Study questions on a minibinder for a putative DNA-binding protein from Shewanella

The target is a putative DNA-binding protein from Shewanella, and the sequence shown may be only one domain of it.

Target sequence: MNIARVKKLVDDLQAEMPFIRRLNSKQDYLAALNLVEALIDDLDANALLLDLLVLRINEYEEQSDEFKDFNNAVKNTDKGTAVLRVLMDQHGLKVTDFQHEIGDATTVSLIIDEKMPLSLAQRQKLAMRFNIPSAIFI

Starting binder sequence, 63 residues: MSEREREIRYLRARLKLVEKSKGDPDRRVFLSFVLREAIRAAENGGSVEEVLAAFPLEDLARR

Predicted structure:
Amino acid sequence: MNIARVKKLVDDLQAEMPFIRRLNSKQDYLAALNLVEALIDDLDANALLLDLLVLRINEYEEQSDEFKDFNNAVKNTDKGTAVLRVLMDQHGLKVTDFQHEIGDATTVSLIIDEKMPLSLAQRQKLAMRFNIPSAIFI
Amino acid sequence: MSEREREIRYLRARLKLVEKSKGDPDRRVFLSFVLREAIRAAENGGSVEEVLAAFPLEDLARR
């Protein structure tokens, strides 16, 4: 490994893309997002640059005041009920369509209304049915 | 490209960002799911905004 050459290449990248060090403004953030959109057509060739952009974009979103409501929603939403409602809507399913995974329509209605939680067994069966990780329901 | 096609392309970019993230794995799994459902809605003539609002994550679709 030639460390002097590696340092030179990193310096050249930073000169071309000053925001790759840190996103310091909304303008930097939007530029980083636009660059990601340009790079996603060839994920293998662009993997390293995409990894760097992901890191900077995630840091900006986690630290920015404008994303506080978004970050709180990600942390605090009762995901199980919201996931079930969205799956029902997307697949045209009704409260009567979960006999195997949940139980009768009354039980499904109570879960959707947040008056009863999904059990571990119900979450596992739903995850299997829809081919999604069971952690989604936590 | 159409507005719907541009929306799907943006959502796919957001999904790749989430999938490549190295932070909290629970955040990655959850946001990946929400983005896949939003993309499915856009592809099937449904409402991206309604999917995102169910989690109140409307910011995923707009800057």

The structures here are computed models, and every change in binding is likewise a prediction, not a measurement.

Problem: Evaluate how the double mutant Phe30 to Tyr plus Ala54 to Leu affects this binder compared with the running best, which at this point is the starting design. Phe30 is on helix 2 of the binder and Ala54 on helix 3.

Solution: It probably underperforms the running best, by a plain margin. Before the change, binder Phe30 packs against target Val74 and Lys79, while binder Ala54 only grazes target Ala82 and Val86. The mutant has no reliably modelled placement, so its new contacts are unknown. Tyrosine's added polar hydroxyl may suit this spot less well than plain phenylalanine, but the two substitutions are not separated. The starting design carries on.

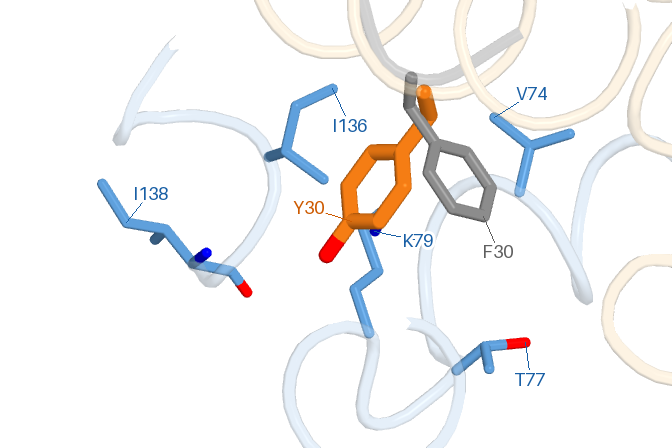
Close-up of Phe30 to Tyr, with the mutant laid onto the earlier design's pose: old side chain gray, new one orange, and target residues, including Val74 and Lys79, blue. Throughout, dashed lines are the polar contacts of just the one model drawn; the text goes by what most predictions agree on, which may be fewer bonds.

Problem: Would Val29 to Glu, on helix 2, leave the binder binding the target any differently from the running best?

Solution: Yes, more weakly, according to the prediction, and the drop is plain. Binder Val29 rests on target Pro133 and Ile136, two nonpolar residues. With glutamate there, the model no longer gives a trustworthy pose. The likely reason is charge: a negatively charged side chain gains little from nonpolar neighbors and is costly to bury. Val29 stays.

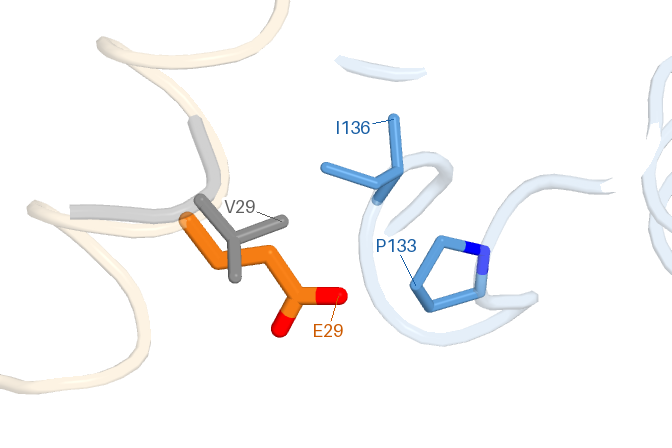
Close-up of Val29 to Glu, with target Pro133 and Ile136.

Problem: If Lys20 to Arg, on helix 1, and Asp59 to Gln, in the loop near the end of the chain, were the only differences from the running best, would binding remain the same?

Solution: No, it is predicted to increase, and by a large margin. Binder Lys20 already packs on target Leu50, Asp51 and Val54 and pairs with Asp51 in a salt bridge. Arg20 keeps that salt bridge and the packing on Leu50 and Val54, and its side chain adds a hydrogen bond to the backbone of target Ala47. Binder Asp59 touches target Phe70; Gln59 touches both Phe67 and Phe70. Removing a negative charge beside two aromatic rings may help, but this mutant cannot show which substitution matters more. Both are carried forward.

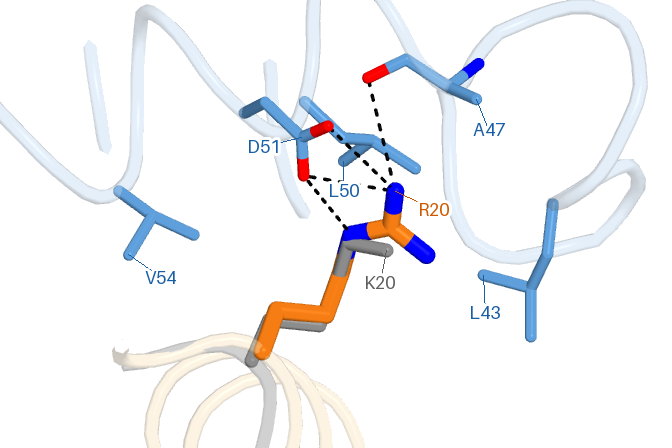
Close-up of Lys20 to Arg, with target Ala47, Leu50, Asp51 and Val54.

Problem: Does combining Leu17 to Ala, on helix 1, with Phe33 to Met, on helix 2, make this binder a better binder?

Solution: No, a much worse one is predicted. Binder Leu17 packs on target Val36, Val54 and Ile57, but Ala17 reaches only Val54. Binder Phe33 packs on target Val83, Leu87, Ile132 and Ile136, but Met33 keeps only Val83. The modelled pose shifts, and binder Arg14 loses its hydrogen bond to target Tyr29. New contacts, such as a salt bridge from binder Arg27 to target Glu61, do not make up for this. Lost nonpolar contact is a likely cause, though the pair does not apportion blame. Neither substitution is kept.

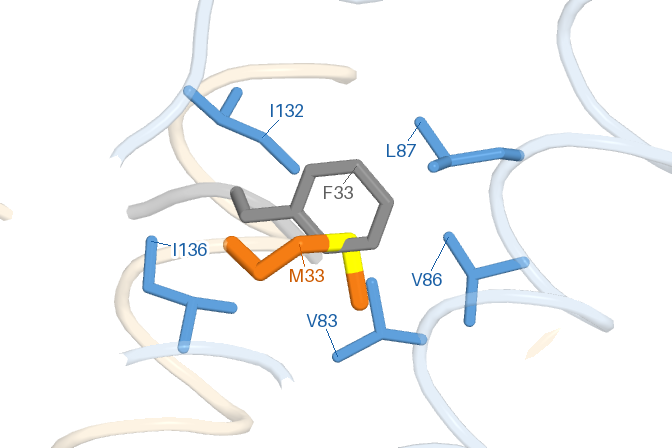
Close-up of Phe33 to Met, with target Val83, Leu87, Ile132 and Ile136.

Problem: Describe the binding consequence of the variant carrying Phe30 to Tyr, on helix 2, and Arg63 to Lys, at the end of the chain.

Solution: Decline, and a large one by prediction. In the running best, binder Phe30 packs on target Lys79, and binder Arg63 forms a salt bridge with target Glu37. The mutant has no dependable pose, so neither new side chain can be followed. Lysine keeps the positive charge at position 63, so loss of charge is not the explanation there. The extra hydroxyl at position 30 may again be unwelcome, but the effects remain entangled. The running best is unchanged.

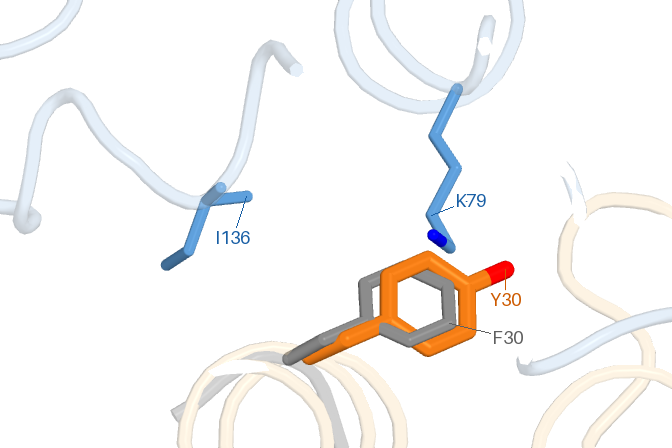
Close-up of Phe30 to Tyr, with the mutant laid onto the earlier design's pose near target Lys79 and Ile136.

Problem: Tighter or looser binding after Arg14 to Asn, on helix 1?

Solution: Looser, by a wide predicted margin. Binder Arg14 does two jobs: it hydrogen-bonds to target Tyr29 and forms a salt bridge with target Glu61. No confident placement is modelled for the mutant. Asparagine is shorter and uncharged, so it cannot replace the salt bridge, which probably accounts for at least part of the loss. Arg14 stays.

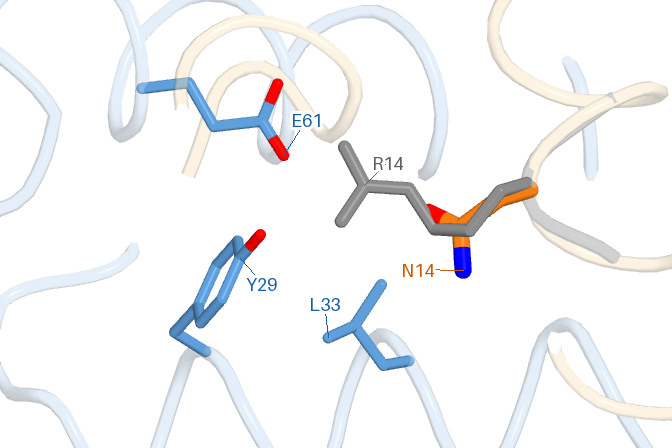
Close-up of Arg14 to Asn, with the mutant laid onto the earlier design's pose near target Tyr29 and Glu61.

Problem: Evaluate how the double mutant Arg14 to Gln, on helix 1, plus Arg27 to Glu, on helix 2, affects this binder compared with the running best.

Solution: It probably underperforms the running best, and heavily. Binder Arg14 again supplies the hydrogen bond to target Tyr29 and the salt bridge to Glu61, while binder Arg27 packs on target Val74. Neither replacement has a reliable modelled position. Glutamine is longer than asparagine but still uncharged, so the salt bridge to Glu61 cannot form; that is a plausible cause. The share owed to Glu27 is unknown. Both arginines remain.

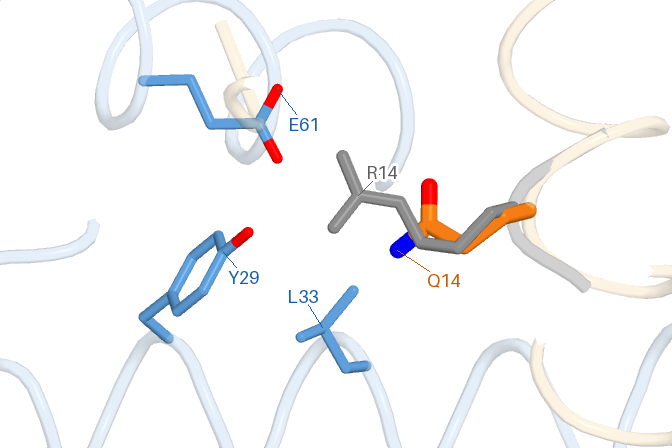
Close-up of Arg14 to Gln, with the mutant laid onto the earlier design's pose near target Tyr29 and Glu61.

Problem: Would Phe33 to Met alone, on helix 2, leave the binder binding the target any differently from the running best?

Solution: Yes, far more weakly, by prediction. This mutant isolates a substitution seen earlier beside Leu17 to Ala, and shows that it is damaging by itself. Binder Phe33 sits among target Val83, Leu87, Ile132 and Ile136. Methionine is also nonpolar, so greasiness alone does not seem to be enough; the flat aromatic ring may be what this site rewards. The mutant's own contacts cannot be read with confidence. Phe33 stays.

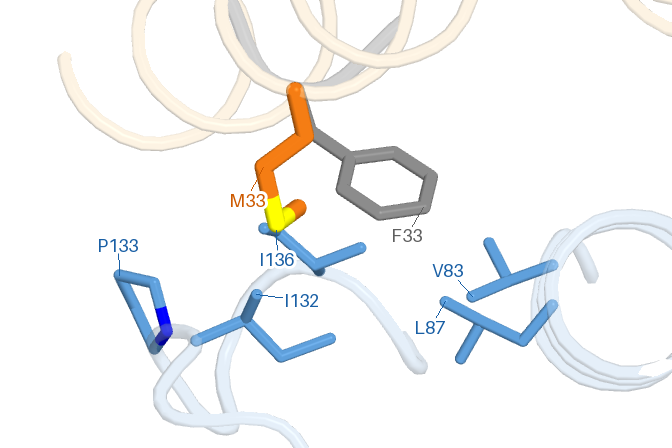
Close-up of Phe33 to Met, with the mutant laid onto the earlier design's pose near target Val83, Leu87, Ile132 and Ile136.

Problem: If Arg9 to Lys and Leu17 to Asn, both on helix 1, were the only differences from the running best, would binding remain the same?

Solution: No, it is predicted to decrease sharply. The side chain of binder Arg9 hydrogen-bonds to the backbone of target Glu37 and forms a salt bridge with target Asp41. Binder Leu17 packs on target Val36, Val54 and Ile57. The model settles on no clear pose for the mutant. Lysine preserves the positive charge, whereas asparagine puts a polar group among nonpolar residues, which is a likely source of trouble. The pair leaves that unproven, and both original residues stay.

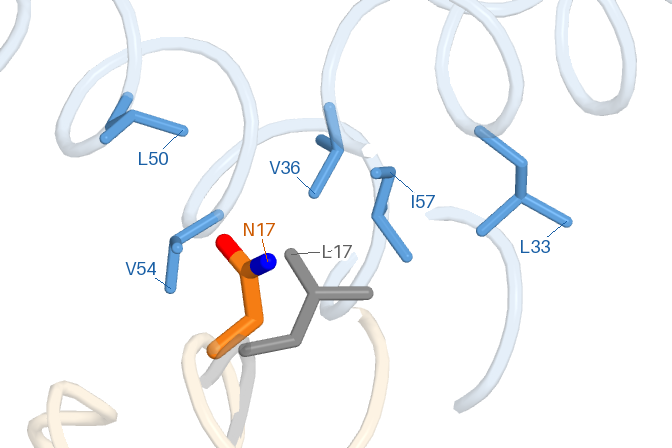
Close-up of Leu17 to Asn, with the mutant laid onto the earlier design's pose near target Val36, Val54 and Ile57.

Problem: Does combining Leu17 to Phe, on helix 1, with Leu31 to Trp, on helix 2, make this binder a better binder?

Solution: No, a much worse one is expected. Binder Leu17 contacts target Val36, Val54 and Ile57, and binder Leu31 contacts target Phe70. Both replacements are nonpolar in character but larger, and neither is placed reliably in the model. Extra bulk may not fit at one or both sites, though nothing here says which. The leucines are retained.

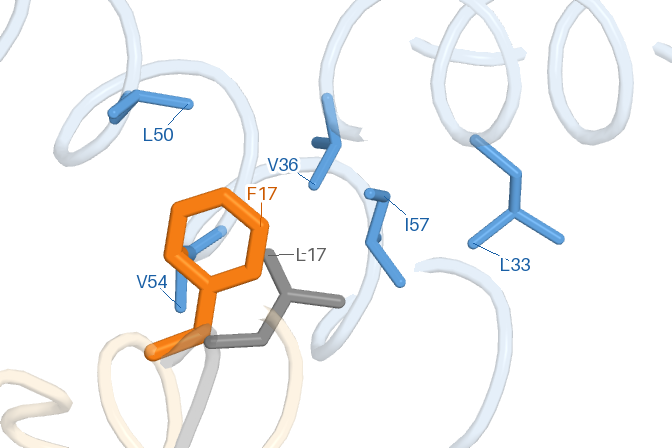
Close-up of Leu17 to Phe, with target Val36, Val54 and Ile57.

Problem: Describe the binding consequence of the Phe30 to Leu variant, on helix 2.

Solution: Decline, plain in size and predicted. Here position 30 changes alone. Binder Phe30 packs on target Lys79, and Leu30 packs on both Val74 and Lys79. Elsewhere, binder Phe33 gains contact with target Val86, and binder Val51 with Gln90. The contact list therefore grows while predicted binding weakens, so contacts do not explain the result. Loss of the aromatic ring is one possible reason. Phe30 stays.

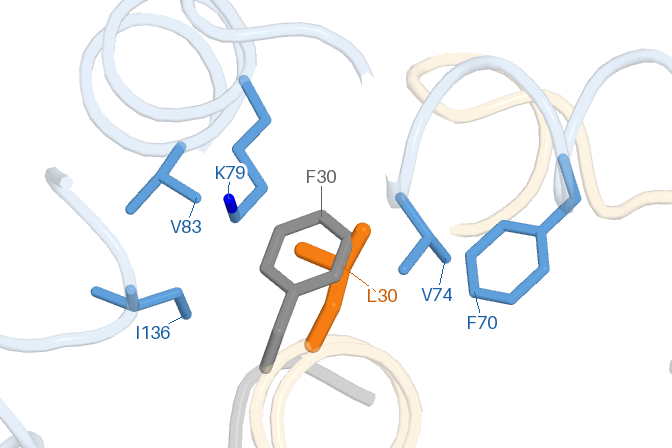
Close-up of Phe30 to Leu, with target Val74, Lys79 and Ile136.

Problem: Tighter or looser binding after Arg27 to Tyr, on helix 2?

Solution: Looser, and by a large margin in the prediction. Both binder Arg27 and its replacement Tyr27 pack on target Val74, so the local contact survives. Binder Phe30 even gains contact with Val74. Against that, binder Leu31 loses target Phe70, and binder Gln59 loses Phe67. Those losses may contribute, but they hardly seem enough to explain so large a drop. Arg27 remains.

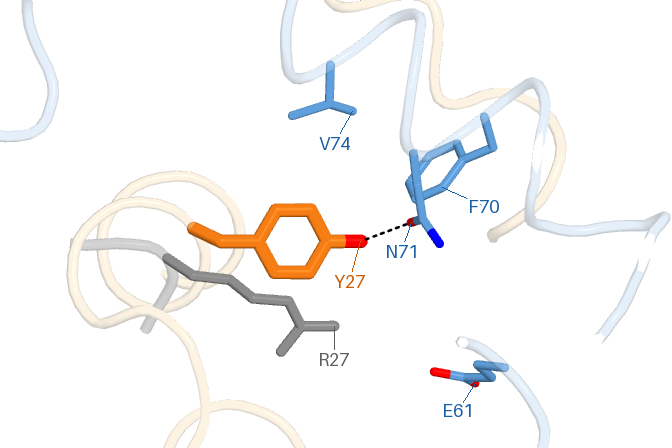
Close-up of Arg27 to Tyr, with target Glu61, Phe70 and Val74.

Problem: Evaluate how Lys16 to Val, on helix 1, affects this binder compared with the running best.

Solution: It probably outperforms the running best, by a plain margin. Binder Lys16 packs on target Ile40 and Leu43, and Val16 packs on the same two residues. What changes is the character of the side chain: a charged one gives way to a small nonpolar one. That is probably a better match for two nonpolar neighbors. Val16 is carried forward, alongside Arg20 and Gln59.

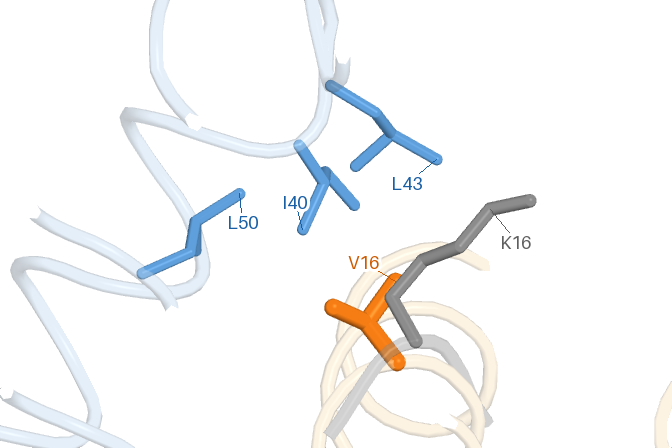
Close-up of Lys16 to Val, with target Ile40 and Leu43.

Problem: Would Arg14 to Asn, on helix 1 and now tested beside Val16, leave the binder binding the target any differently from the running best?

Solution: Yes, much more weakly, by prediction. Binder Arg14 still holds target Tyr29 through a hydrogen bond and target Glu61 through a salt bridge. In the mutant, the modelled pose is different and Asn14 makes only slight contact with target Ile40. As before, loss of the positive charge that pairs with Glu61 is a likely contributor. The improved background does not rescue the substitution, and Arg14 stays.

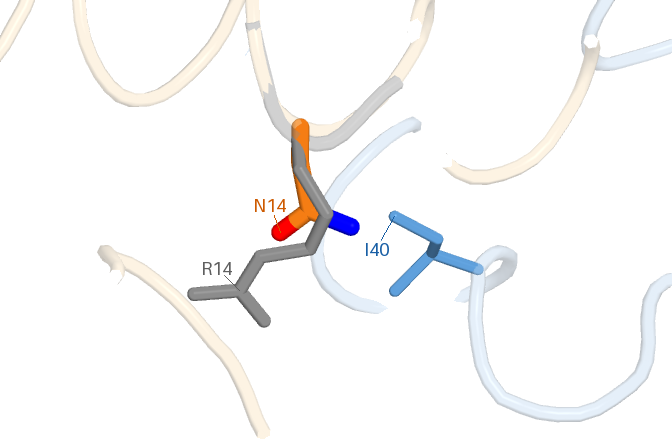
Close-up of Arg14 to Asn, with the old binder laid onto the new pose near target Ile40.

Problem: If Arg20 to Met, on helix 1, were the only difference from the running best, would binding remain the same?

Solution: Yes, it is predicted to remain about the same. Binder Arg20 packs on target Ala47, Leu50 and Val54, hydrogen-bonds to the backbone of Ala47 and forms a salt bridge with Asp51. Met20 gives up both polar links but packs on Leu50, Asp51 and Val54. Its long nonpolar side chain may offset what is lost. The backbones of binder Phe55 and Arg63 also gain hydrogen bonds, to target Thr77 and Lys26. With no gain predicted, Arg20 is kept.

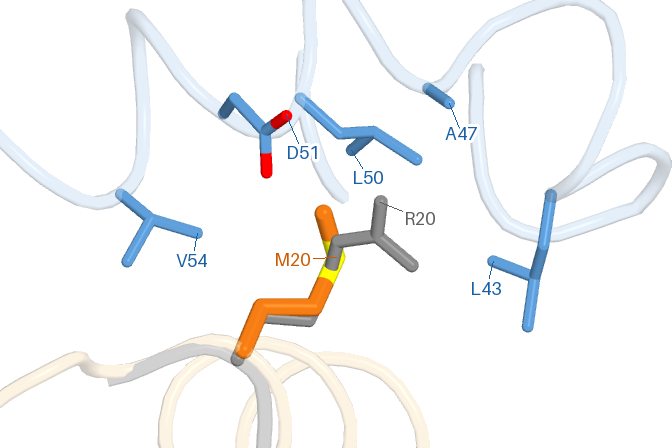
Close-up of Arg20 to Met, with target Ala47, Leu50, Asp51 and Val54.

Problem: Does Phe55 to Val, on helix 3, make this binder a better binder?

Solution: No, it is predicted to be no different. Binder Phe55 packs on target Ala82, Val83 and Val86, whereas the smaller Val55 touches only Ala82. The shorter contact list would suggest a loss, yet none is predicted. Perhaps a modest nonpolar side chain is sufficient here. Phe55 stays in the running best.

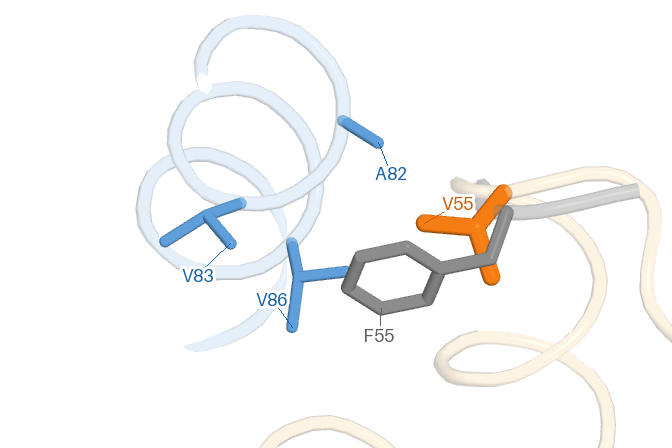
Close-up of Phe55 to Val, with target Ala82, Val83 and Val86.

Problem: Describe the binding consequence of the variant with Phe30 to Asp, on helix 2, and Pro56 to Trp, in a loop.

Solution: Decline, predicted and plain. Binder Phe30 packs on target Lys79; Asp30 instead touches Val74 and Pro133, with no salt bridge to Lys79 in the model. Binder Trp56 still makes only slight contact with target Ala73. Binder Ser21 gains a hydrogen bond to target Asn58, but binder Val29 loses Ile136 and Gln59 loses Phe67. A negative charge beside nonpolar residues is a plausible problem, though the two substitutions are not separated. Neither is kept.

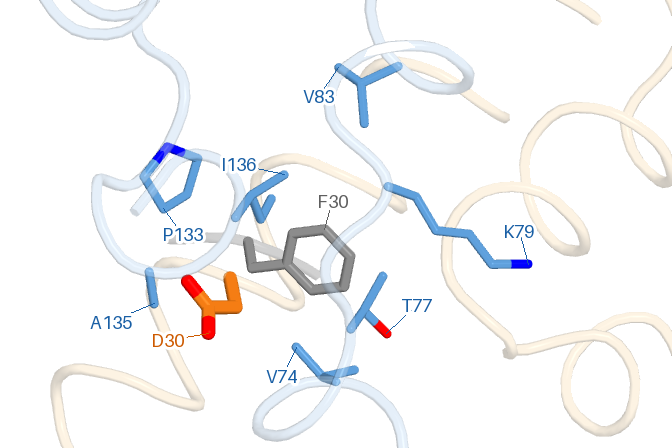
Close-up of Phe30 to Asp, with target Val74, Lys79 and Pro133.

Problem: Tighter or looser binding after Ala13 to Met, on helix 1, together with Phe33 to His, on helix 2?

Solution: Neither, really; the prediction is about level. Binder Ala13 packs on target Glu37 and Ile40, and Met13 adds Leu33 and Val36. Binder His33 keeps Val83, Ile132 and Ile136 but loses Leu87. Histidine retains an aromatic ring, which may be why position 33 tolerates it better than methionine. Equally, Met13 could be masking a cost. The running best keeps Ala13 and Phe33.

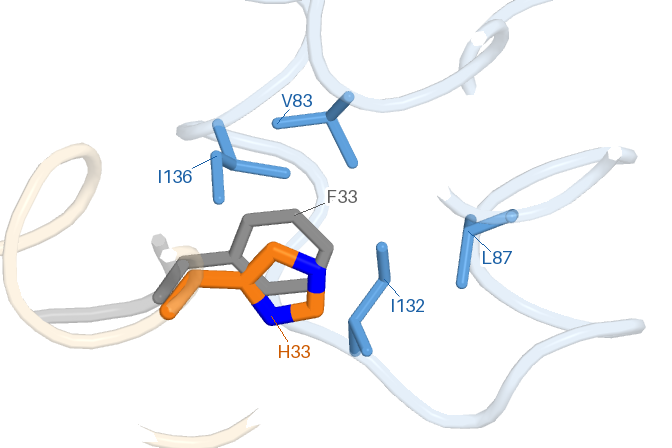
Close-up of Phe33 to His, with target Val83, Leu87, Ile132 and Ile136.

Problem: Evaluate how the double mutant Leu17 to Ile, on helix 1, plus Glu37 to Leu, on helix 2, affects this binder compared with the running best.

Solution: It probably outperforms the running best, by a plain margin. Binder Ile17 packs on target Val36, Val54 and Ile57, just as Leu17 does. Binder Leu37 keeps the contact of Glu37 with target Val86, and its backbone hydrogen-bonds to target Gln90. Binder Ser21 also gains a hydrogen bond to target Asn58, and Phe30 gains Val74 and Ile136. Replacing a charged side chain with a nonpolar one beside Val86 may help, but the pair does not isolate it. Both substitutions are carried forward.

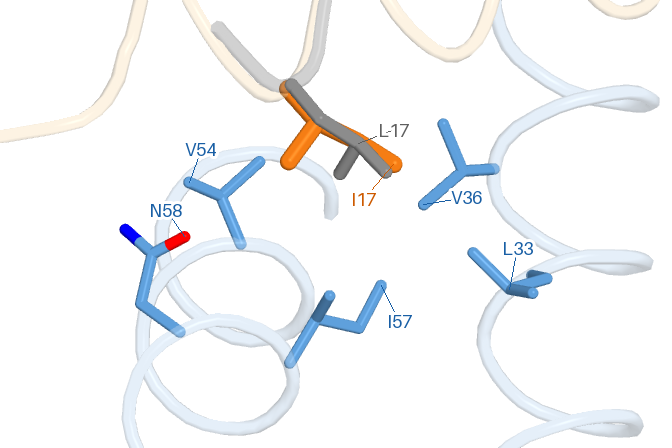
Close-up of Leu17 to Ile, with target Val36, Val54, Ile57 and Asn58.

The last mutant is the overall best. It differs from the starting design by Lys16 to Val, Leu17 to Ile, Lys20 to Arg, Glu37 to Leu and Asp59 to Gln, and is predicted to bind far better than that start.

Final binder sequence: MSEREREIRYLRARLVIVERSKGDPDRRVFLSFVLRLAIRAAENGGSVEEVLAAFPLEQLARR

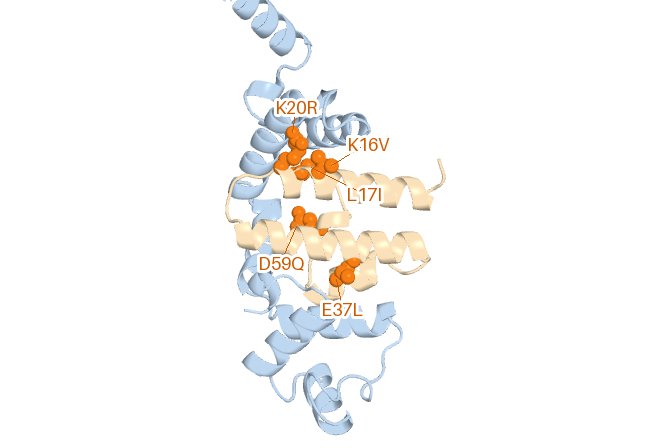
The whole final complex, with the target pale blue, the binder pale orange, and the side chains that differ from the start shown as orange spheres.

What does this target want from a binder? On helix 1, the predictions favor arginine at position 14, facing target Tyr29 and Glu61; uncharged asparagine fails there twice. They favor a nonpolar side chain at 16, over target Ile40 and Leu43, and leucine or isoleucine at 17, among Val36, Val54 and Ile57. Alanine, asparagine and phenylalanine at 17 appear only in losing pairs, so their own costs are uncertain. Position 20 accepts arginine or methionine, so its salt bridge to target Asp51 seems dispensable.

On helix 2, position 29 favors nonpolar valine over glutamate beside target Pro133 and Ile136. Position 30 favors phenylalanine: leucine alone is worse, and tyrosine and aspartate lose in combinations. Position 33 favors phenylalanine over methionine among Val83, Ile132 and Ile136, with histidine possibly tolerated. Arginine at 27 is favored over tyrosine for reasons the contacts leave unclear. Leucine at 37 and glutamine at 59 belong to winning pairs, so their separate value is unproven. On helix 3, position 55 accepts phenylalanine or valine.

Overall, the predictions favor nonpolar side chains over the target's nonpolar patches and a positive charge opposite Glu61. They advise against acidic groups on those patches, loss of Arg14, and judging a substitution by its number of contacts alone.